# Fitting a helical minibinder to a NERD domain-containing protein

A surface that mixes hydrophobic side chains with charged ones poses a double problem: a binder must cover the nonpolar parts without stripping water from charges that it cannot pair. The site examined here, on a NERD domain-containing protein from Gemmata, was of this kind. All structures and binding outcomes described below were predicted by computation rather than measured.

Target sequence: MKADNHYEVAFDAFLRARGCAVVPVVESRRSYLDTSEVKSPDFLTLAPAGAKLVIDVKGRKFPGAGKGGTPRRSWQNWCELEDVESLARWSDRLGDGFQGVLAFVYDVALQFELPPCTPDVFAFRGHVFLFRGVPVGEYRRHMRTRSPRWRTVHLPSADFRRLVKPITHFLAPAGAKAEELLTGSTG

Starting minibinder, 63 residues: MTEREERARLRRKLRRLMRRLPEEQYGIFKEVAIHRAYSDDPYVLRDLRAIVAYFEAELRSRQ

Modelled complex:
Amino acid sequence: MKADNHYEVAFDAFLRARGCAVVPVVESRRSYLDTSEVKSPDFLTLAPAGAKLVIDVKGRKFPGAGKGGTPRRSWQNWCELEDVESLARWSDRLGDGFQGVLAFVYDVALQFELPPCTPDVFAFRGHVFLFRGVPVGEYRRHMRTRSPRWRTVHLPSADFRRLVKPITHFLAPAGAKAEELLTGSTG
Amino acid sequence: MTEREERARLRRKLRRLMRRLPEEQYGIFKEVAIHRAYSDDPYVLRDLRAIVAYFEAELRSRQ
């Protein structure tokens, strides 16, 4: 069976397990904003601690497919330019404490061993997922063109390492790492 | 109370709360929320509870 949105399904389940409301944005209502050509994000999310997010999900396998069959062991962070710009506009127009987040949902190969205490690891329906996020404003400030033909952008690795956070960072008002209270806490 | 009855009650409460909040600040989220509130998927009740709590908190913060 093929799940068209298995990354979104896993992310939805993760957020709901943390007590968040997940409010899908209906694509047919592109007139939500003043501009008729702005793509809708995937979700609005209300966290129990009061955080408000507008989220676009970017699903990636890790390791990725490499040229010549060699797996790519980088945490891919590329996006379509339109998705980044649309999410930024949604964040600006929602205002009122809504934060725009690009959510990178990694489907981690089962043979790959994540370090102990890696935050936001989620076993779901036979997969191991890793959830990371970048604020859309920071992404836009640091992004570089990846492919002009396909209109994609990315963050250079040094910027990604500096800016990326576990998704649970964005769910907490103080930016606390929610994984501290689970097995393998670093604190 | 059945889930259908609880959804109906929360939808009515949501509409009352939304009328008390300014359109220029909350209008976009109100539209997204009302679309969600009338969805038939199995998670709608949990989301409705959270949405209603959100608007209640917003009203309290604005008094």

Each round tested a change against the best design so far, termed the reference.

## Round 1: F29L

F29L was predicted to be harmful. In the binder's second helix, F29 had rested against target L44, L46 and F98, whereas the leucine variant could not be placed with confidence. Because leucine is also nonpolar, side-chain shape probably mattered here.

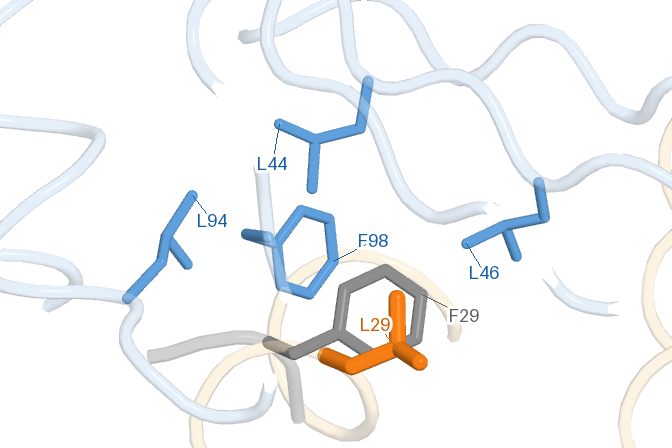
F29L, with the old side chain in gray, the new one in orange, and target L44, L46, L94 and F98 in blue. Here and below, any dashes link polar atoms that lie close in one sampled model; the text goes by what most predictions agree on, which may be fewer bonds.

## Round 2: A33I

A33I, also in the second helix, was predicted to be helpful and was carried forward. Alanine had made no consistent contact, but isoleucine reached target V23, plausibly filling a nonpolar gap. Elsewhere, binder Y54 gained a hydrogen bond to the backbone of target G50, while binder R46 and D47 lost their hydrogen bonds to the target backbone.

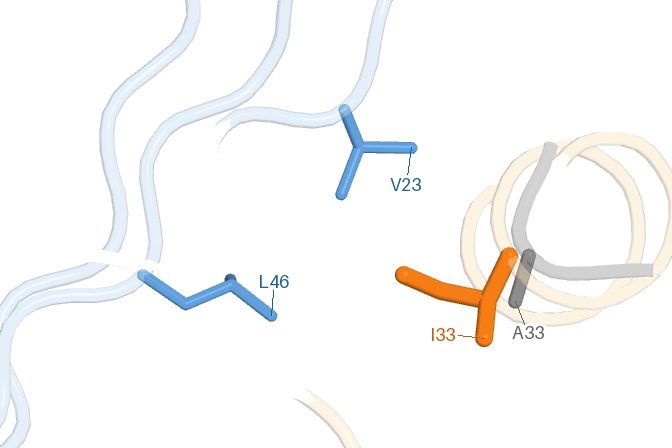
A33I beside target V23 and L46.

## Round 3: I33L

The prediction for I33L was that it was harmless but no improvement, so isoleucine stayed. Both isomers touched target V23, suggesting that nonpolar reach mattered more than the position of the branch.

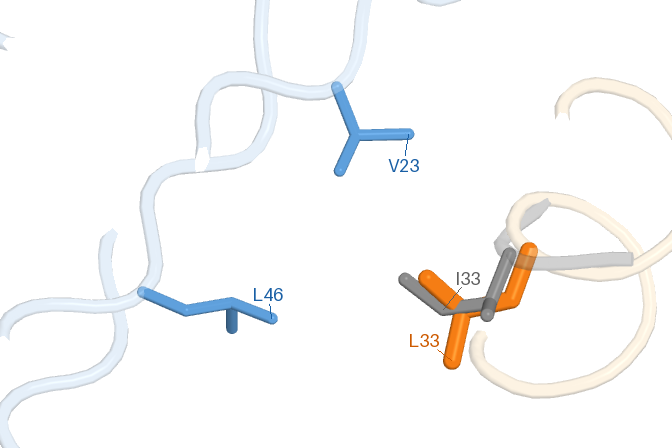
I33L with target V23 and L46.

## Round 4: F29R

F29R was predicted to be very harmful. Phenylalanine had contacted target L44, L46, K52 and F98, and with arginine no reliable binding arrangement emerged. Burying a positive charge among hydrophobic residues, next to a lysine, was probably costly.

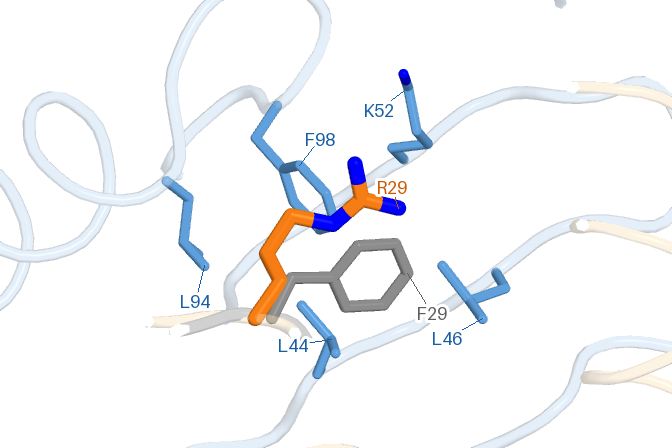
F29R among target L44, L46, K52 and F98.

## Round 5: V32I

Enlarging a second-helix valine through V32I was predicted to be harmless, and the reference stood. Isoleucine kept the contacts with target Y32, L44 and W90 and added V25, while binder I28 lost touch with target L94. The extra carbon apparently fitted without net benefit.

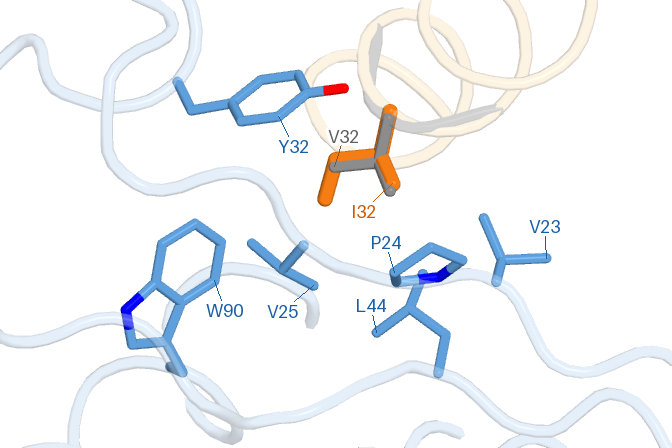
V32I with target V25, Y32, L44 and W90.

## Round 6: V44A

V44A, in the third helix, was predicted to be harmful. Neither side chain engaged the target consistently, and binder I28 even gained a contact with target Y32, so the contacts did not explain the result. Valine may have supported the binder's own fold.

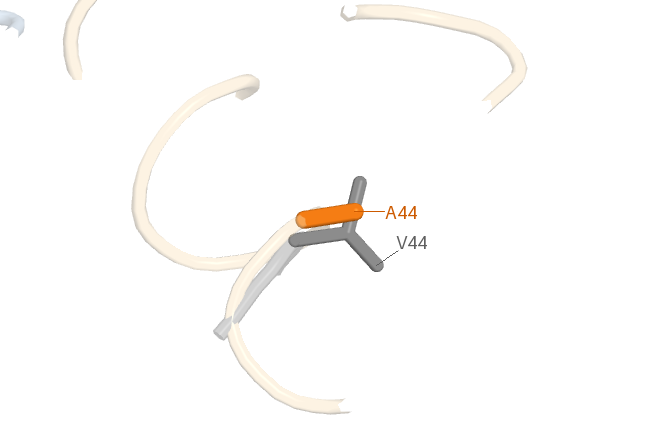
V44A, with no target residue close enough to be drawn.

## Round 7: Y54L

A strongly harmful effect was predicted for Y54L. This third-helix tyrosine had lain against target L46, G50 and K52 and hydrogen-bonded to the G50 backbone. Leucine touched only target L46 and P48. The loss of both ring and hydroxyl apparently outweighed a new salt bridge between binder E58 and target K52.

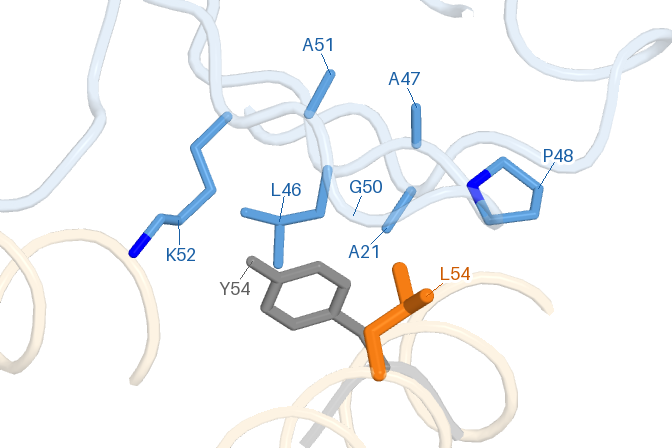
Y54L near target L46, P48, G50 and K52.

## Round 8: F29Y

Adding a hydroxyl through F29Y was predicted to be harmful. The ring still met target L44, L46, K52 and F98, although binder V32 lost contact with target Y32. A polar group may have been poorly accommodated in these largely hydrophobic surroundings.

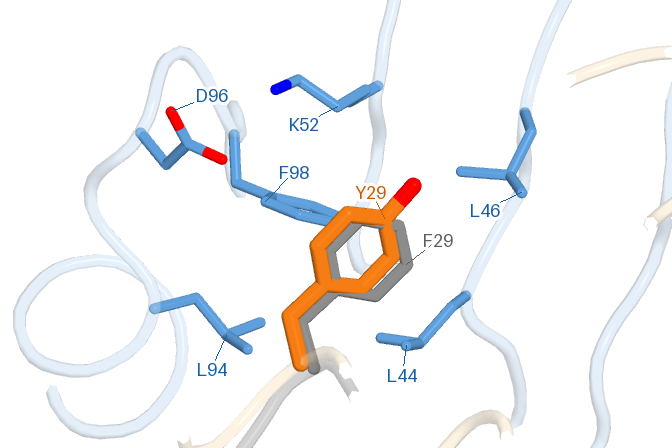
F29Y with target L44, L46, K52 and F98.

## Round 9: R36H

R36H was predicted to be helpful and joined A33I in the reference. From the second helix, histidine contacted target V23 and P24, as arginine had. Binder V32 gained target V25, binder Y43 returned to target R16, and binder R46 recovered its hydrogen bond to the R16 backbone, with their like charges no longer close. A smaller, mostly neutral residue may have let these neighbours settle.

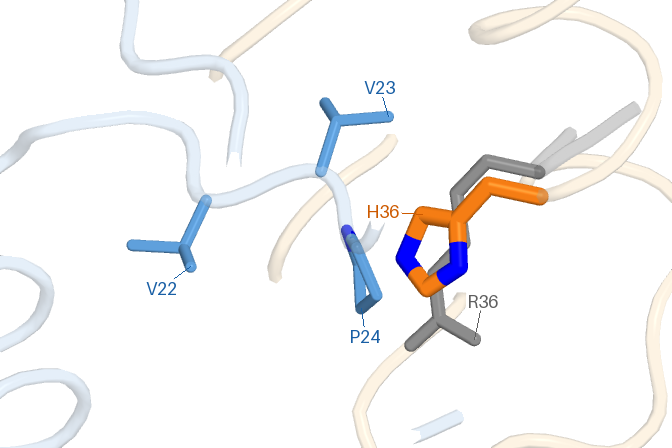
R36H beside target V22, V23 and P24.

## Round 10: D41E

The loop change D41E was predicted to be harmless and was not retained. Aspartate had only grazed target P24, and the longer glutamate found no lasting partner, consistent with a peripheral position.

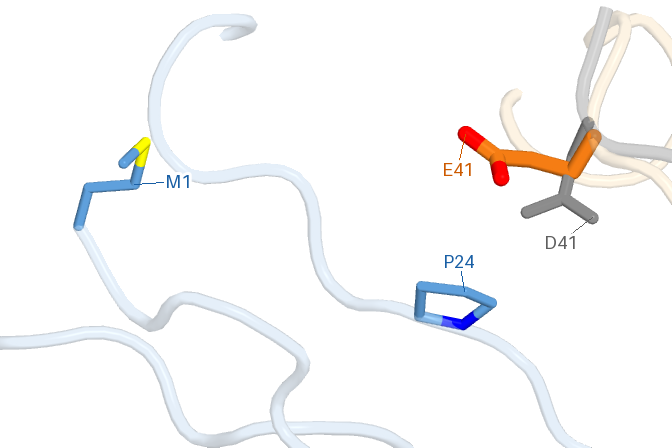
D41E near target M1 and P24.

## Round 11: V32Y

V32Y was predicted to be harmless, with no gain over the reference. Like valine, tyrosine contacted target V25, L44 and W90. Binder H36 gained a hydrogen bond to the backbone of target V22, but binder I28 lost target W90 and R93, and binder I33 lost target V23. The ring seemed to fit at some expense to its neighbours.

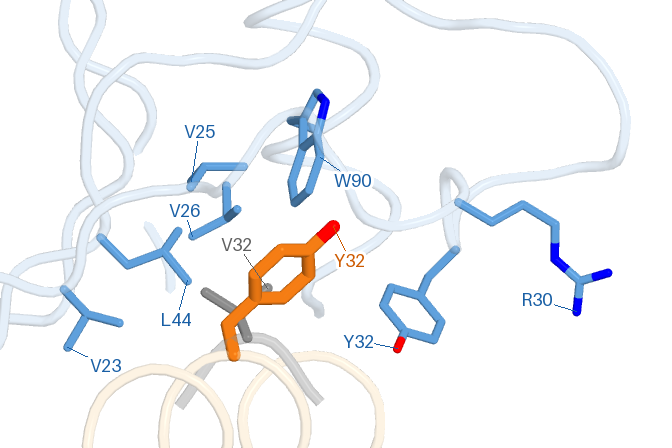
Binder change V32Y among target V25, Y32, L44 and W90.

## Round 12: Y43E

Y43E, in the third helix, was predicted to be neutral and was left behind. Glutamate lay against target R16, as tyrosine had, but the opposite charges formed no salt bridge. Binder Y26 also lost a hydrogen bond to target K52 without evident cost.

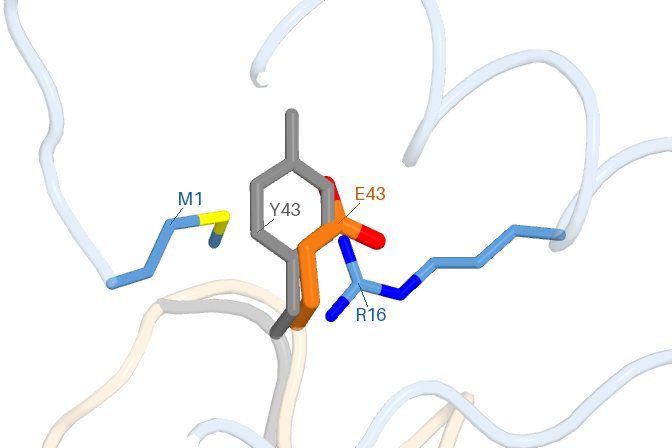
Y43E with target M1 and R16.

## Round 13: D47I

D47I was predicted to be severely harmful. The third-helix aspartate had formed a salt bridge with target R16, and the variant yielded no trustworthy model of the complex. That charge pair, which isoleucine cannot make, probably helped to anchor the helix.

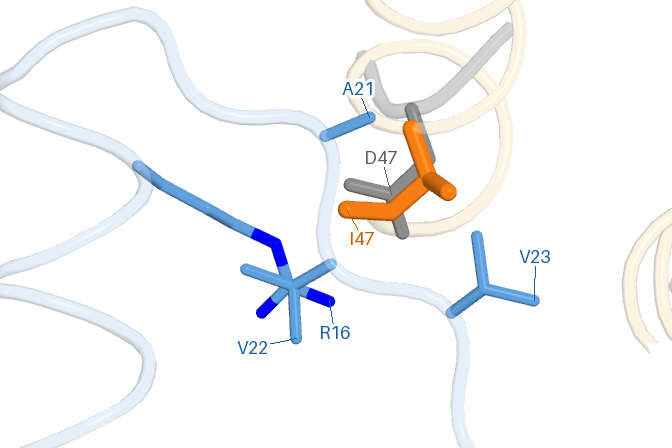
D47I laid onto the earlier design's pose, with target R16, A21, V22 and V23.

## Round 14: I28S

For I28S, the predicted effect was harmful. In the second helix, isoleucine had contacted target Y32, W90 and R93, of which serine kept only Y32. The binder's third helix also lost contacts with target L46 and A47. Serine was probably too small and polar to cover the tryptophan.

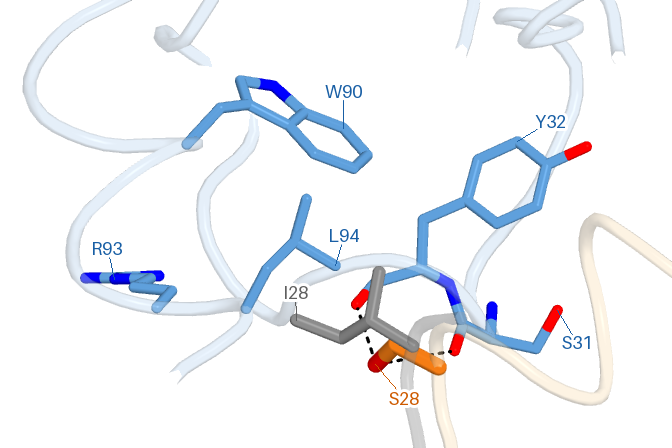
I28S near target Y32, W90 and R93.

## Round 15: I28V

I28V was predicted to be harmless, and isoleucine remained in the reference. Valine preserved the contacts with target Y32, W90 and R93 and added L33 and L94. Set beside serine, this suggested that a shorter side chain sufficed if it stayed hydrophobic.

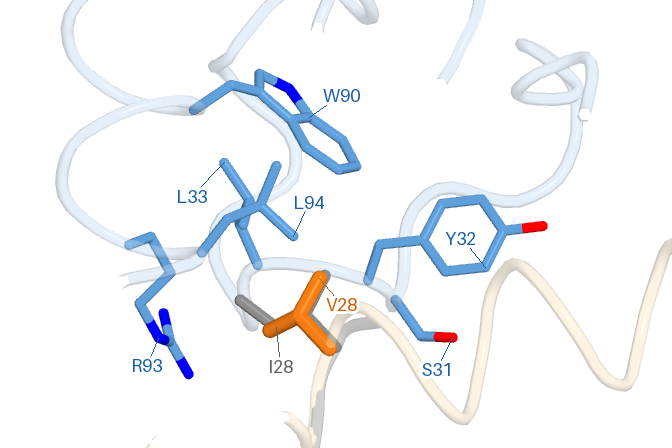
I28V among target Y32, L33, W90, R93 and L94.

## Round 16: F29M

F29M was predicted to be helpful and entered the reference. Phenylalanine had contacted target L44, L46 and F98, whereas methionine retained only F98, and binder Y26 lost its hydrogen bond to target K52. These losses did not explain the gain. A flexible, unbranched nonpolar chain may have fitted more easily than a ring or a branched leucine.

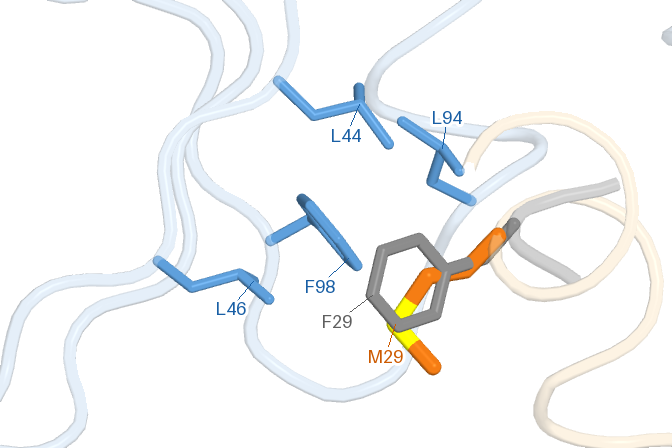
F29M with target L44, L46, L94 and F98.

## Round 17: H35F

H35F, in the second helix, was predicted to be harmless but was not adopted. Phenylalanine kept histidine's contact with target V26 and also reached target R29, without a discernible advantage.

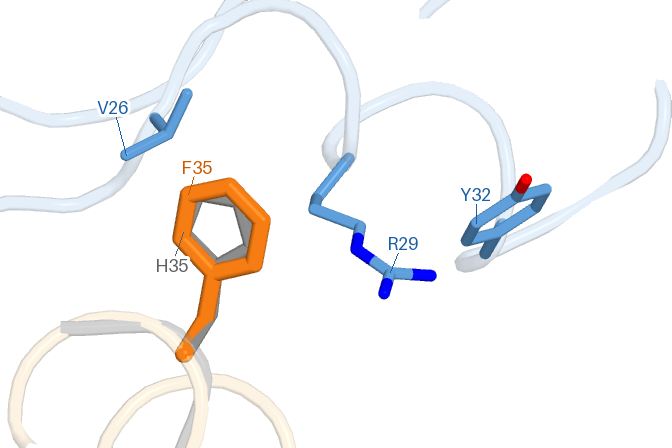
H35F beside target V26, R29 and Y32.

## The F29M/A33I/R36H design

The best design combined F29M/A33I/R36H. It was predicted to be far better than the starting binder, and its interface was modelled with confidence.

Final sequence: MTEREERARLRRKLRRLMRRLPEEQYGIMKEVIIHHAYSDDPYVLRDLRAIVAYFEAELRSRQ

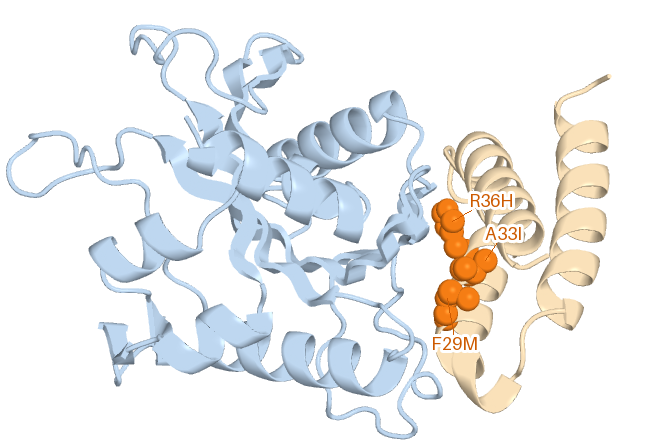
The final complex, with the target in pale blue, the binder in pale orange and the side chains changed by F29M/A33I/R36H as orange spheres.

## What the predictions favored

On the binder's second helix, the predictions favored a nonpolar face: isoleucine or valine at 28 near target W90 and R93, methionine at 29 against target F98, and isoleucine or leucine at 33 against target V23. Position 32 accepted valine, isoleucine or tyrosine over target L44 and W90, and histidine was preferred to arginine at 36. On the third helix, they favored aspartate at 47, paired with target R16, and tyrosine at 54, covering target L46 and hydrogen-bonding to the G50 backbone.

The changes tried at binder positions 35, 41 and 43 made little difference. The predictions disfavored serine at 28, leucine, tyrosine and especially arginine at 29, and alanine at 44, although that position made no consistent target contact. They weighed heavily against giving up the polar interactions of binder D47 and Y54 for aliphatic side chains.